# Designing a nanobody against a Streptomyces uracil-DNA glycosylase-like protein

The target is a Streptomyces protein containing a uracil-DNA glycosylase-like domain, and the sequence used here may be just one domain of it. The binding site centers on an exposed loop, flanked by arginine-bearing helices and by strands. The binder is a nanobody (VHH), numbered sequentially along its chain rather than by an antibody scheme.

Target sequence: MRFSSETMPGWGRRLTAPCTECGILTHRHRTLDYDGVNTYRPQAGPDPARLEGDSDEPDLEPAWIALIPGNFPFRRFALDEVFHLAGGIAWPGPHHRDYGVAKIAHGACCPMLHPERPDSSRGAGELWQAMRLRMLRDTSRRIG

Starting nanobody: EVQLVESGGGLVQAGGSLRLSCVASGINLEDYTIAWYRQPPGNERDWVATILGEVTYYADSVKGRFTVSRDNAKNTLYLQMNSLEPEDTATYYCWDDENQIWGQGTLVTVSS

Co-folded model of the target and the binder:
């Protein structure tokens, strides 16, 4: 039985990519809970072939979460919308060393995932509106 | 290349006001999350305010006294600072989180 070390090289990298739904840039990080177990598990996919994988090991890698670039006052948001970065990993909740700011999950505010203003928190609704205006403006400016 | 250039700092008496500017090039400020931070002498940088689109957020220590605004035609972000206190003495920076870019900073000194 192999016991994982307290550090996993490569898990701390940030990826920058647009949201596939709304097109707004996100910062993507691996996410874990405090005991090092992936707490973000999507419902099982319908396609068993995706679950089998052809790798030589079970996939124990943490899930990815898309975060809104920037730092925001965490008290404006619901606890499950808030993350902090440590070692490039997105951990649930705020952290005291971040002096009242945190990272916010893009999915809580995405104007394509939420056809109407979310009411999960005041902050999520505010960012949804700002991002929706950005999305509509980008669409009207495209020439291609 | 993305650049952020702060200006407008200076010496002011307690109770006074200053307006800081952050001129951006290489990005459109309307489209990005931009923040103001400050670094008091001998201390770490503290978050002051964030703007994304039309939405603004402020640290509790500056709420009601500081206001962020943006002039999209000039691609310039402003920080209006009123009712200044000696603890507001710091070098003020604007920050672009997407590109991980700081400006060079502008010093504000508030005398008692």

All structures and binding outcomes described here are computed predictions, not measurements.

At the start, the target loop from P69 to P73 meets all three nanobody CDRs and part of the framework. CDR2 also reaches target E126 and L127, while acidic CDR1 residues face target R134, R137 and R141. CDR3 extends to target H27 and K103. Each design is compared with the template, meaning the best design so far, which is initially the starting nanobody.

## L52V

Replacing leucine with valine at position 52 in CDR2 is predicted to diminish binding. Nanobody L52 rests against the ring of target F72, whereas valine only grazes F72, L127 and A130. Both side chains are hydrophobic, so the likely problem is reach: valine is a carbon shorter and fills the space less well. The template keeps leucine.

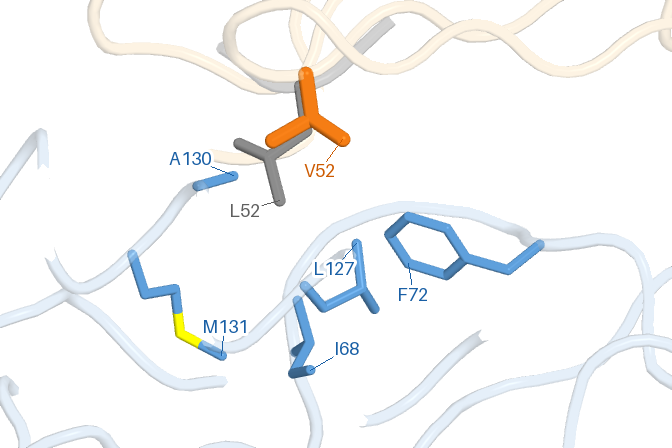
L52V near target F72, L127 and A130, with the old side chain in gray, the new one in orange and target residues in blue. The close-ups each come from a single predicted structure, whose polar contacts are dashed; the text follows the consensus of the predictions, so the two can differ.

## D97F

The CDR3 mutation D97F is expected to hurt badly. Nanobody D97 lies against target P69 and G70, hydrogen-bonds to the G70 backbone and forms a salt bridge with K103. With phenylalanine, no reliable binding pose emerges. A bulky, nonpolar ring can supply neither the charge nor the side-chain hydrogen bond, which plausibly explains the loss. D97 stays.

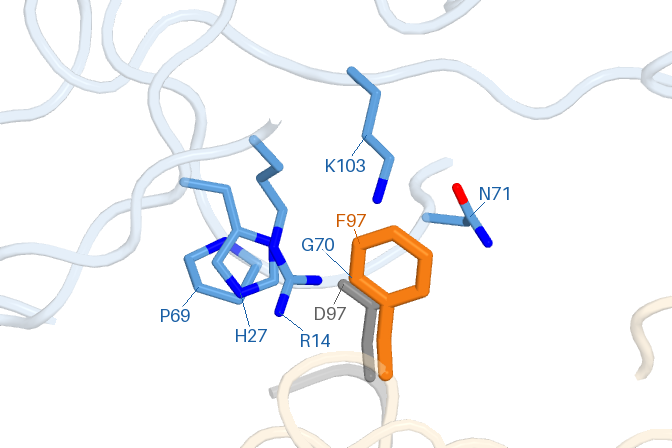
D97F laid onto the earlier design's pose, near target P69, G70 and K103.

## Y57I

Y57I, in CDR2, is expected to hurt. The tyrosine spreads across target F72, P73, R76 and L127 and hydrogen-bonds to E126. Isoleucine packs only against E126 and L127.

Other contacts appear: nanobody L52 meets target A130, and target R76 gains a hydrogen bond to the backbone of nanobody Y58 and a salt bridge with D60. These apparently do not make up for the broad surface of an aromatic ring, and the mutation is dropped.

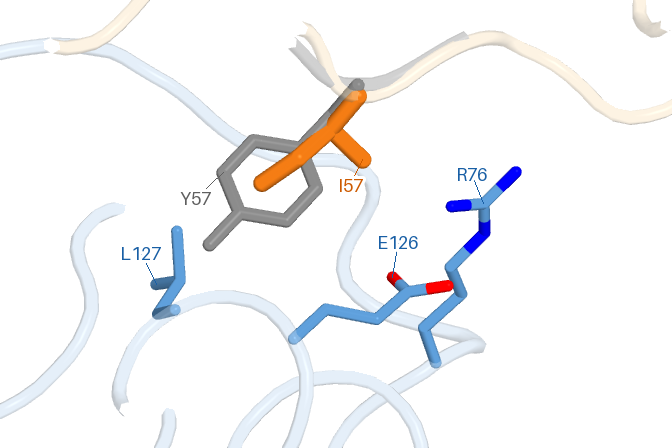
Y57I with the old binder laid onto the new pose, near target R76, E126 and L127.

## D97H

Histidine at CDR3 position 97 is predicted to diminish binding sharply. As with phenylalanine, the complex cannot be modelled with confidence. Histidine can form hydrogen bonds, but it is larger than aspartate and offers no negative charge to target K103. Together, the two substitutions suggest that this spot beside target G70 needs small size, acidity or both. The template is unchanged.

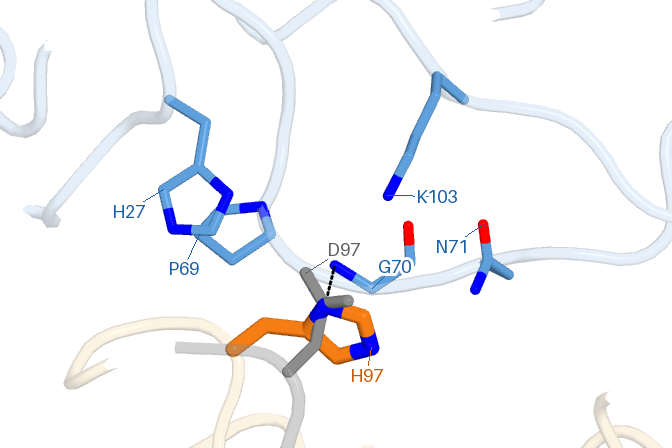
D97H near target P69, G70 and K103.

## V55H

In CDR2, V55H is expected to hurt. Nanobody V55 packs against target E126. Histidine preserves that contact and adds a hydrogen bond to target Q129, while nanobody L52 gains contact with target A130. The contacts do not explain the decline, a reminder that an extra hydrogen bond need not improve a design. Valine remains.

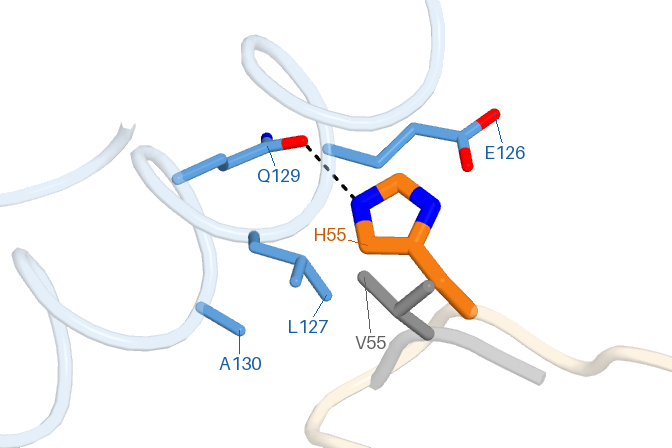
V55H near target E126 and Q129.

## V55A

Trimming the same valine to alanine is also predicted to diminish binding. Alanine makes only glancing contact with target E126 and L127, and nearby nanobody L52 loses its packing on target F72. A new hydrogen bond from nanobody D97 to target H27 does not rescue the design. Valine may have the right size and shape to seat CDR2 against the helix, and it is retained.

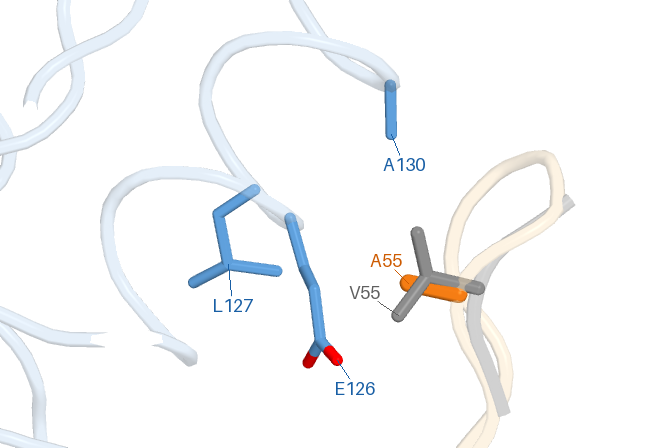
V55A near target E126, L127 and A130.

## L52R

A large drop in binding is predicted for L52R in CDR2. Leucine's contact with target F72 gives way to a complex with no dependable pose. Arginine is long and charged, and is probably hard to accommodate in these hydrophobic surroundings. Taken with L52V, this suggests that the position needs both nonpolar character and suitable length. L52 stays in the template.

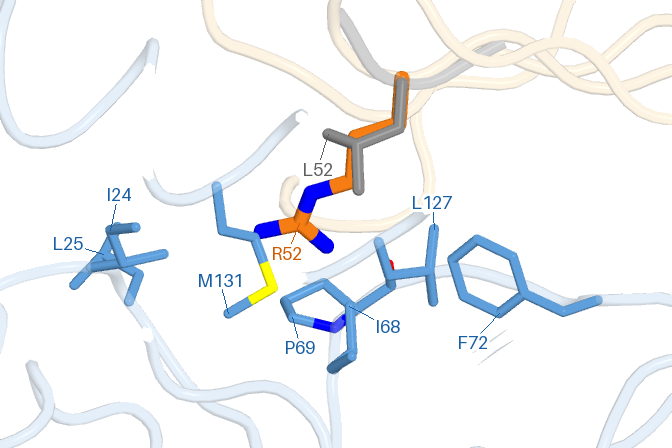
L52R laid onto the earlier design's pose, near target I68, F72, L127 and M131.

## T50D

The CDR2 mutation T50D is expected to hurt severely. Threonine does two jobs here, hydrogen-bonding to the backbone of target N71 and packing against F72. Aspartate keeps the hydrogen bond but loses the packing, and it probably pays a price for burying a charge beside the ring. Added hydrogen bonds from nanobody D97 to target R14 and H27 do not compensate, so threonine is kept.

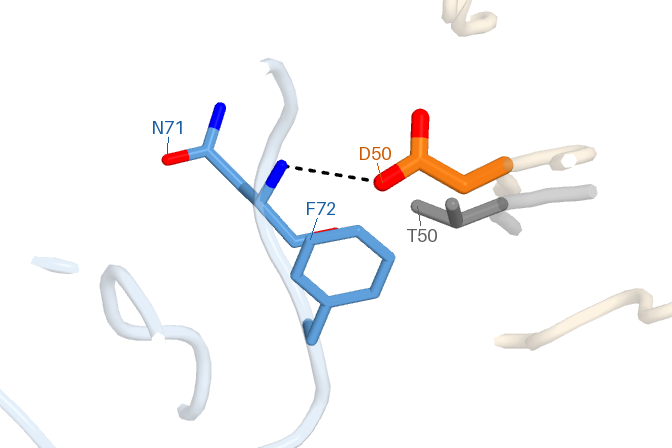
T50D near target N71 and F72.

## Y57Q

Glutamine at CDR2 position 57 is predicted to diminish binding greatly. Tyrosine's contacts with target F72, P73, R76, E126 and L127 are replaced by no trustworthy pose at all. Glutamine could in principle hydrogen-bond to E126, but it lacks a flat hydrophobic face. Since it fares worse than isoleucine, nonpolar packing seems to matter more here than hydrogen bonding. The mutation is discarded.

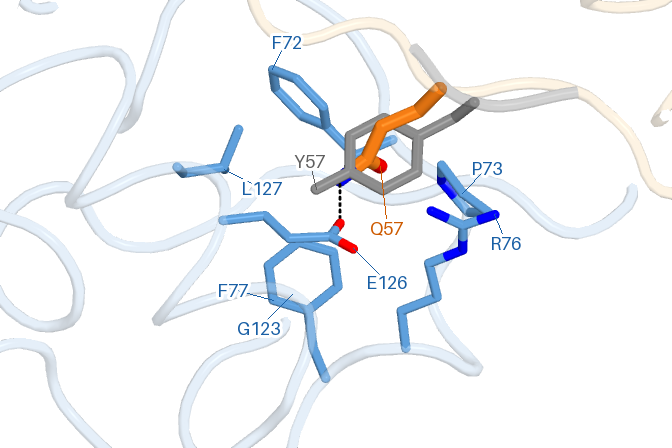
Y57Q near target F72, P73, R76, E126 and L127.

## E30Y

E30Y, in CDR1, is expected to make little difference. Glutamate packs against target R137 and forms salt bridges with R137 and R141. Tyrosine keeps only the packing, and nanobody L52 also slips out of contact with target F72. The salt bridges may be worth little because they compete with water, or the ring lying on the arginine may offset their loss. With no clear gain, the template keeps E30.

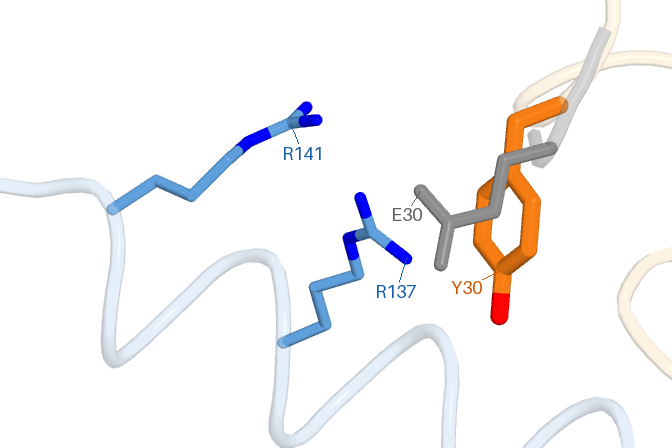
E30Y near target R137 and R141.

## Q100W

Placing tryptophan at position 100 in CDR3 is expected to hurt. Nanobody Q100 merely brushes target R14. Tryptophan packs against it, and the backbone of nanobody D97 gains a hydrogen bond to the same arginine. Aromatic rings often pair well with arginine, and these contacts give no reason for the poorer result. Q100 is retained.

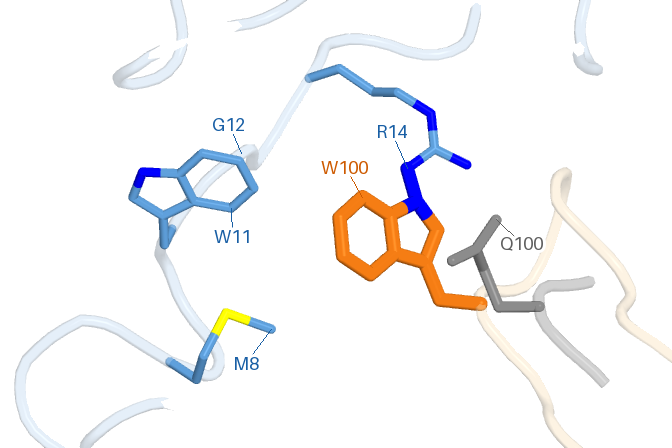
Q100W near target W11 and R14.

## E98N

The CDR3 mutation E98N is predicted to boost binding. Glutamate and asparagine both hydrogen-bond to target H27, so the contacts alone do not account for the gain. One possibility is that a shorter, neutral side chain makes this bond at a lower cost in lost flexibility and displaced water. It also removes a negative charge beside nanobody D97. This design becomes the template.

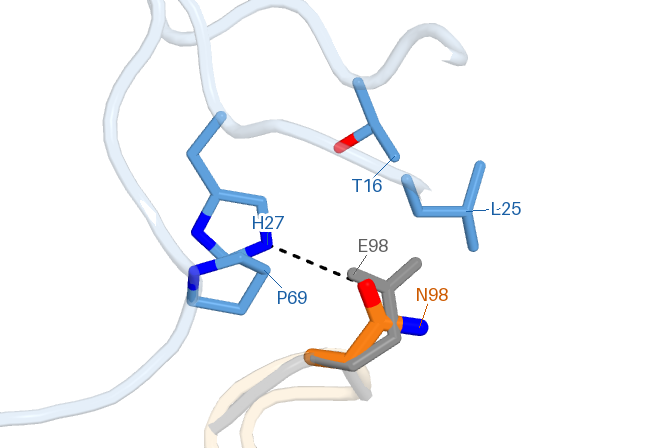
E98N near target T16, L25, H27 and P69.

## V55R

On the template carrying N98, V55R in CDR2 is expected to hurt considerably. Valine packs against target E126, and although arginine might seem a natural partner for that glutamate, no convincing pose is found. With alanine, histidine and arginine all falling short, the position appears to favor a compact, branched, nonpolar side chain over charge pairing. V55 stays.

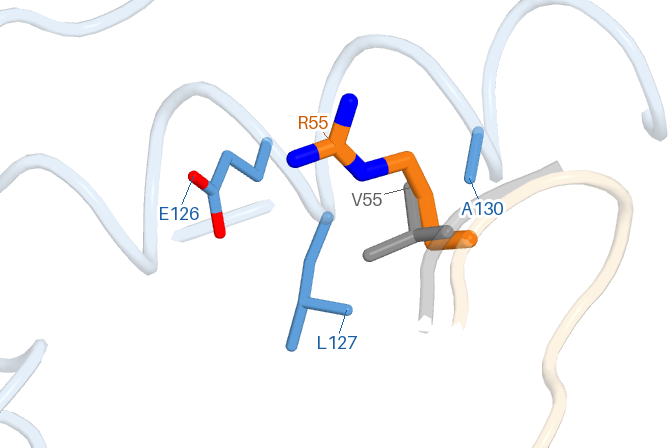
V55R near target E126, L127 and A130.

## Q100E

Predicted binding is about the same with Q100E in CDR3. Glutamine's faint contact with target R14 becomes a salt bridge, but an ion pair at the rim may gain little over contact with water. Neither this mutation nor Q100W turns closer contact with R14 into an advantage. The template keeps glutamine.

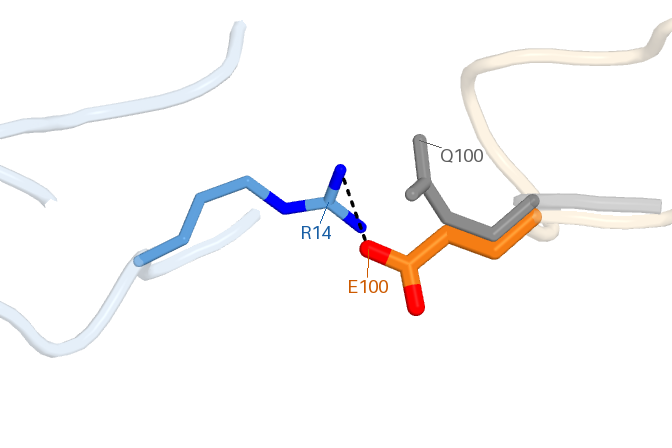
Q100E near target R14.

## Y57F

Y57F, in CDR2, is expected to help. Removing the hydroxyl gives up the hydrogen bond and packing with target E126. The ring still covers target F72, P73, R76 and L127, and now reaches F77. Elsewhere, nanobody V55 gains contact with target A130, while nanobody D31 loses both its salt bridge with target R141 and its unfavorable closeness to target D138.

The likely lesson, consistent with isoleucine and glutamine, is that the ring is the valuable part and settles better without its polar tip. The mutation joins the template.

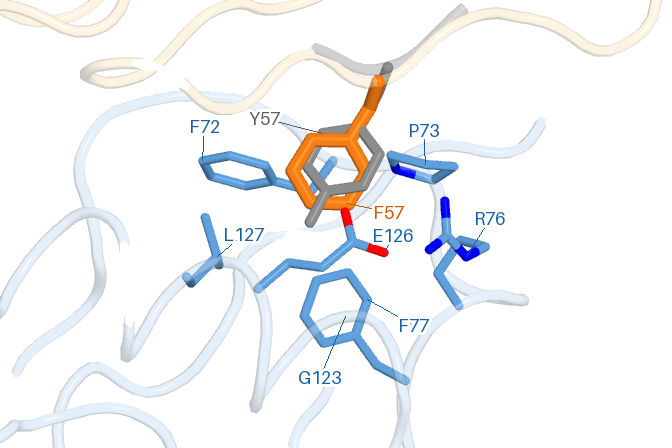
Y57F near target F72, P73, R76, F77, E126 and L127.

## The resulting design

The best design carries E98N and Y57F. It is predicted to bind far better than the starting nanobody, and its interface is modelled with confidence.

Final nanobody: EVQLVESGGGLVQAGGSLRLSCVASGINLEDYTIAWYRQPPGNERDWVATILGEVTFYADSVKGRFTVSRDNAKNTLYLQMNSLEPEDTATYYCWDDNNQIWGQGTLVTVSS

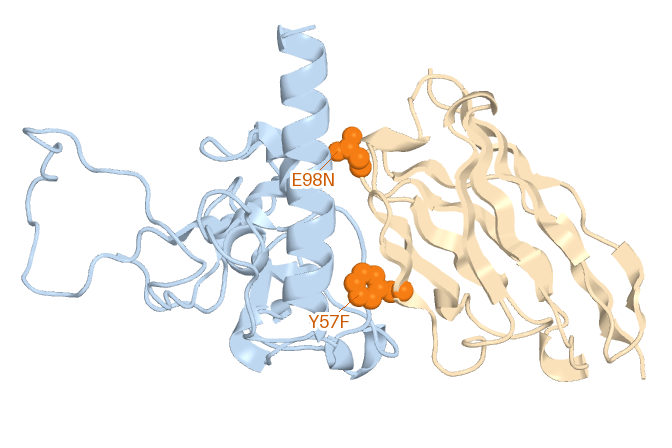
The final complex, with the target in pale blue, the nanobody in pale orange and the E98N and Y57F side chains as orange spheres.

## What this target wants

The predictions favor close, nonpolar packing around target F72 and the adjoining helix. In CDR2, that means phenylalanine at 57, leucine at 52, valine at 55, and threonine at 50, which also hydrogen-bonds to the target backbone. In CDR3, they favor aspartate at 97 for target G70 and K103, and neutral asparagine at 98 for target H27.

Nanobody D31 pairs with target R134 and R137, and T33, Y37, E44 and W47 complete the modelled interface, though none of these is tested by mutation. Position 30 tolerates tyrosine and position 100 tolerates glutamate, without predicted benefit.

The changes to avoid are charges at 50, 52 or 55, smaller side chains at 52 or 55, histidine at 55, loss of the ring at 57, and bulky rings at 97 or 100. On this surface, the predictions reward a well-fitting side chain more than an added hydrogen bond or salt bridge.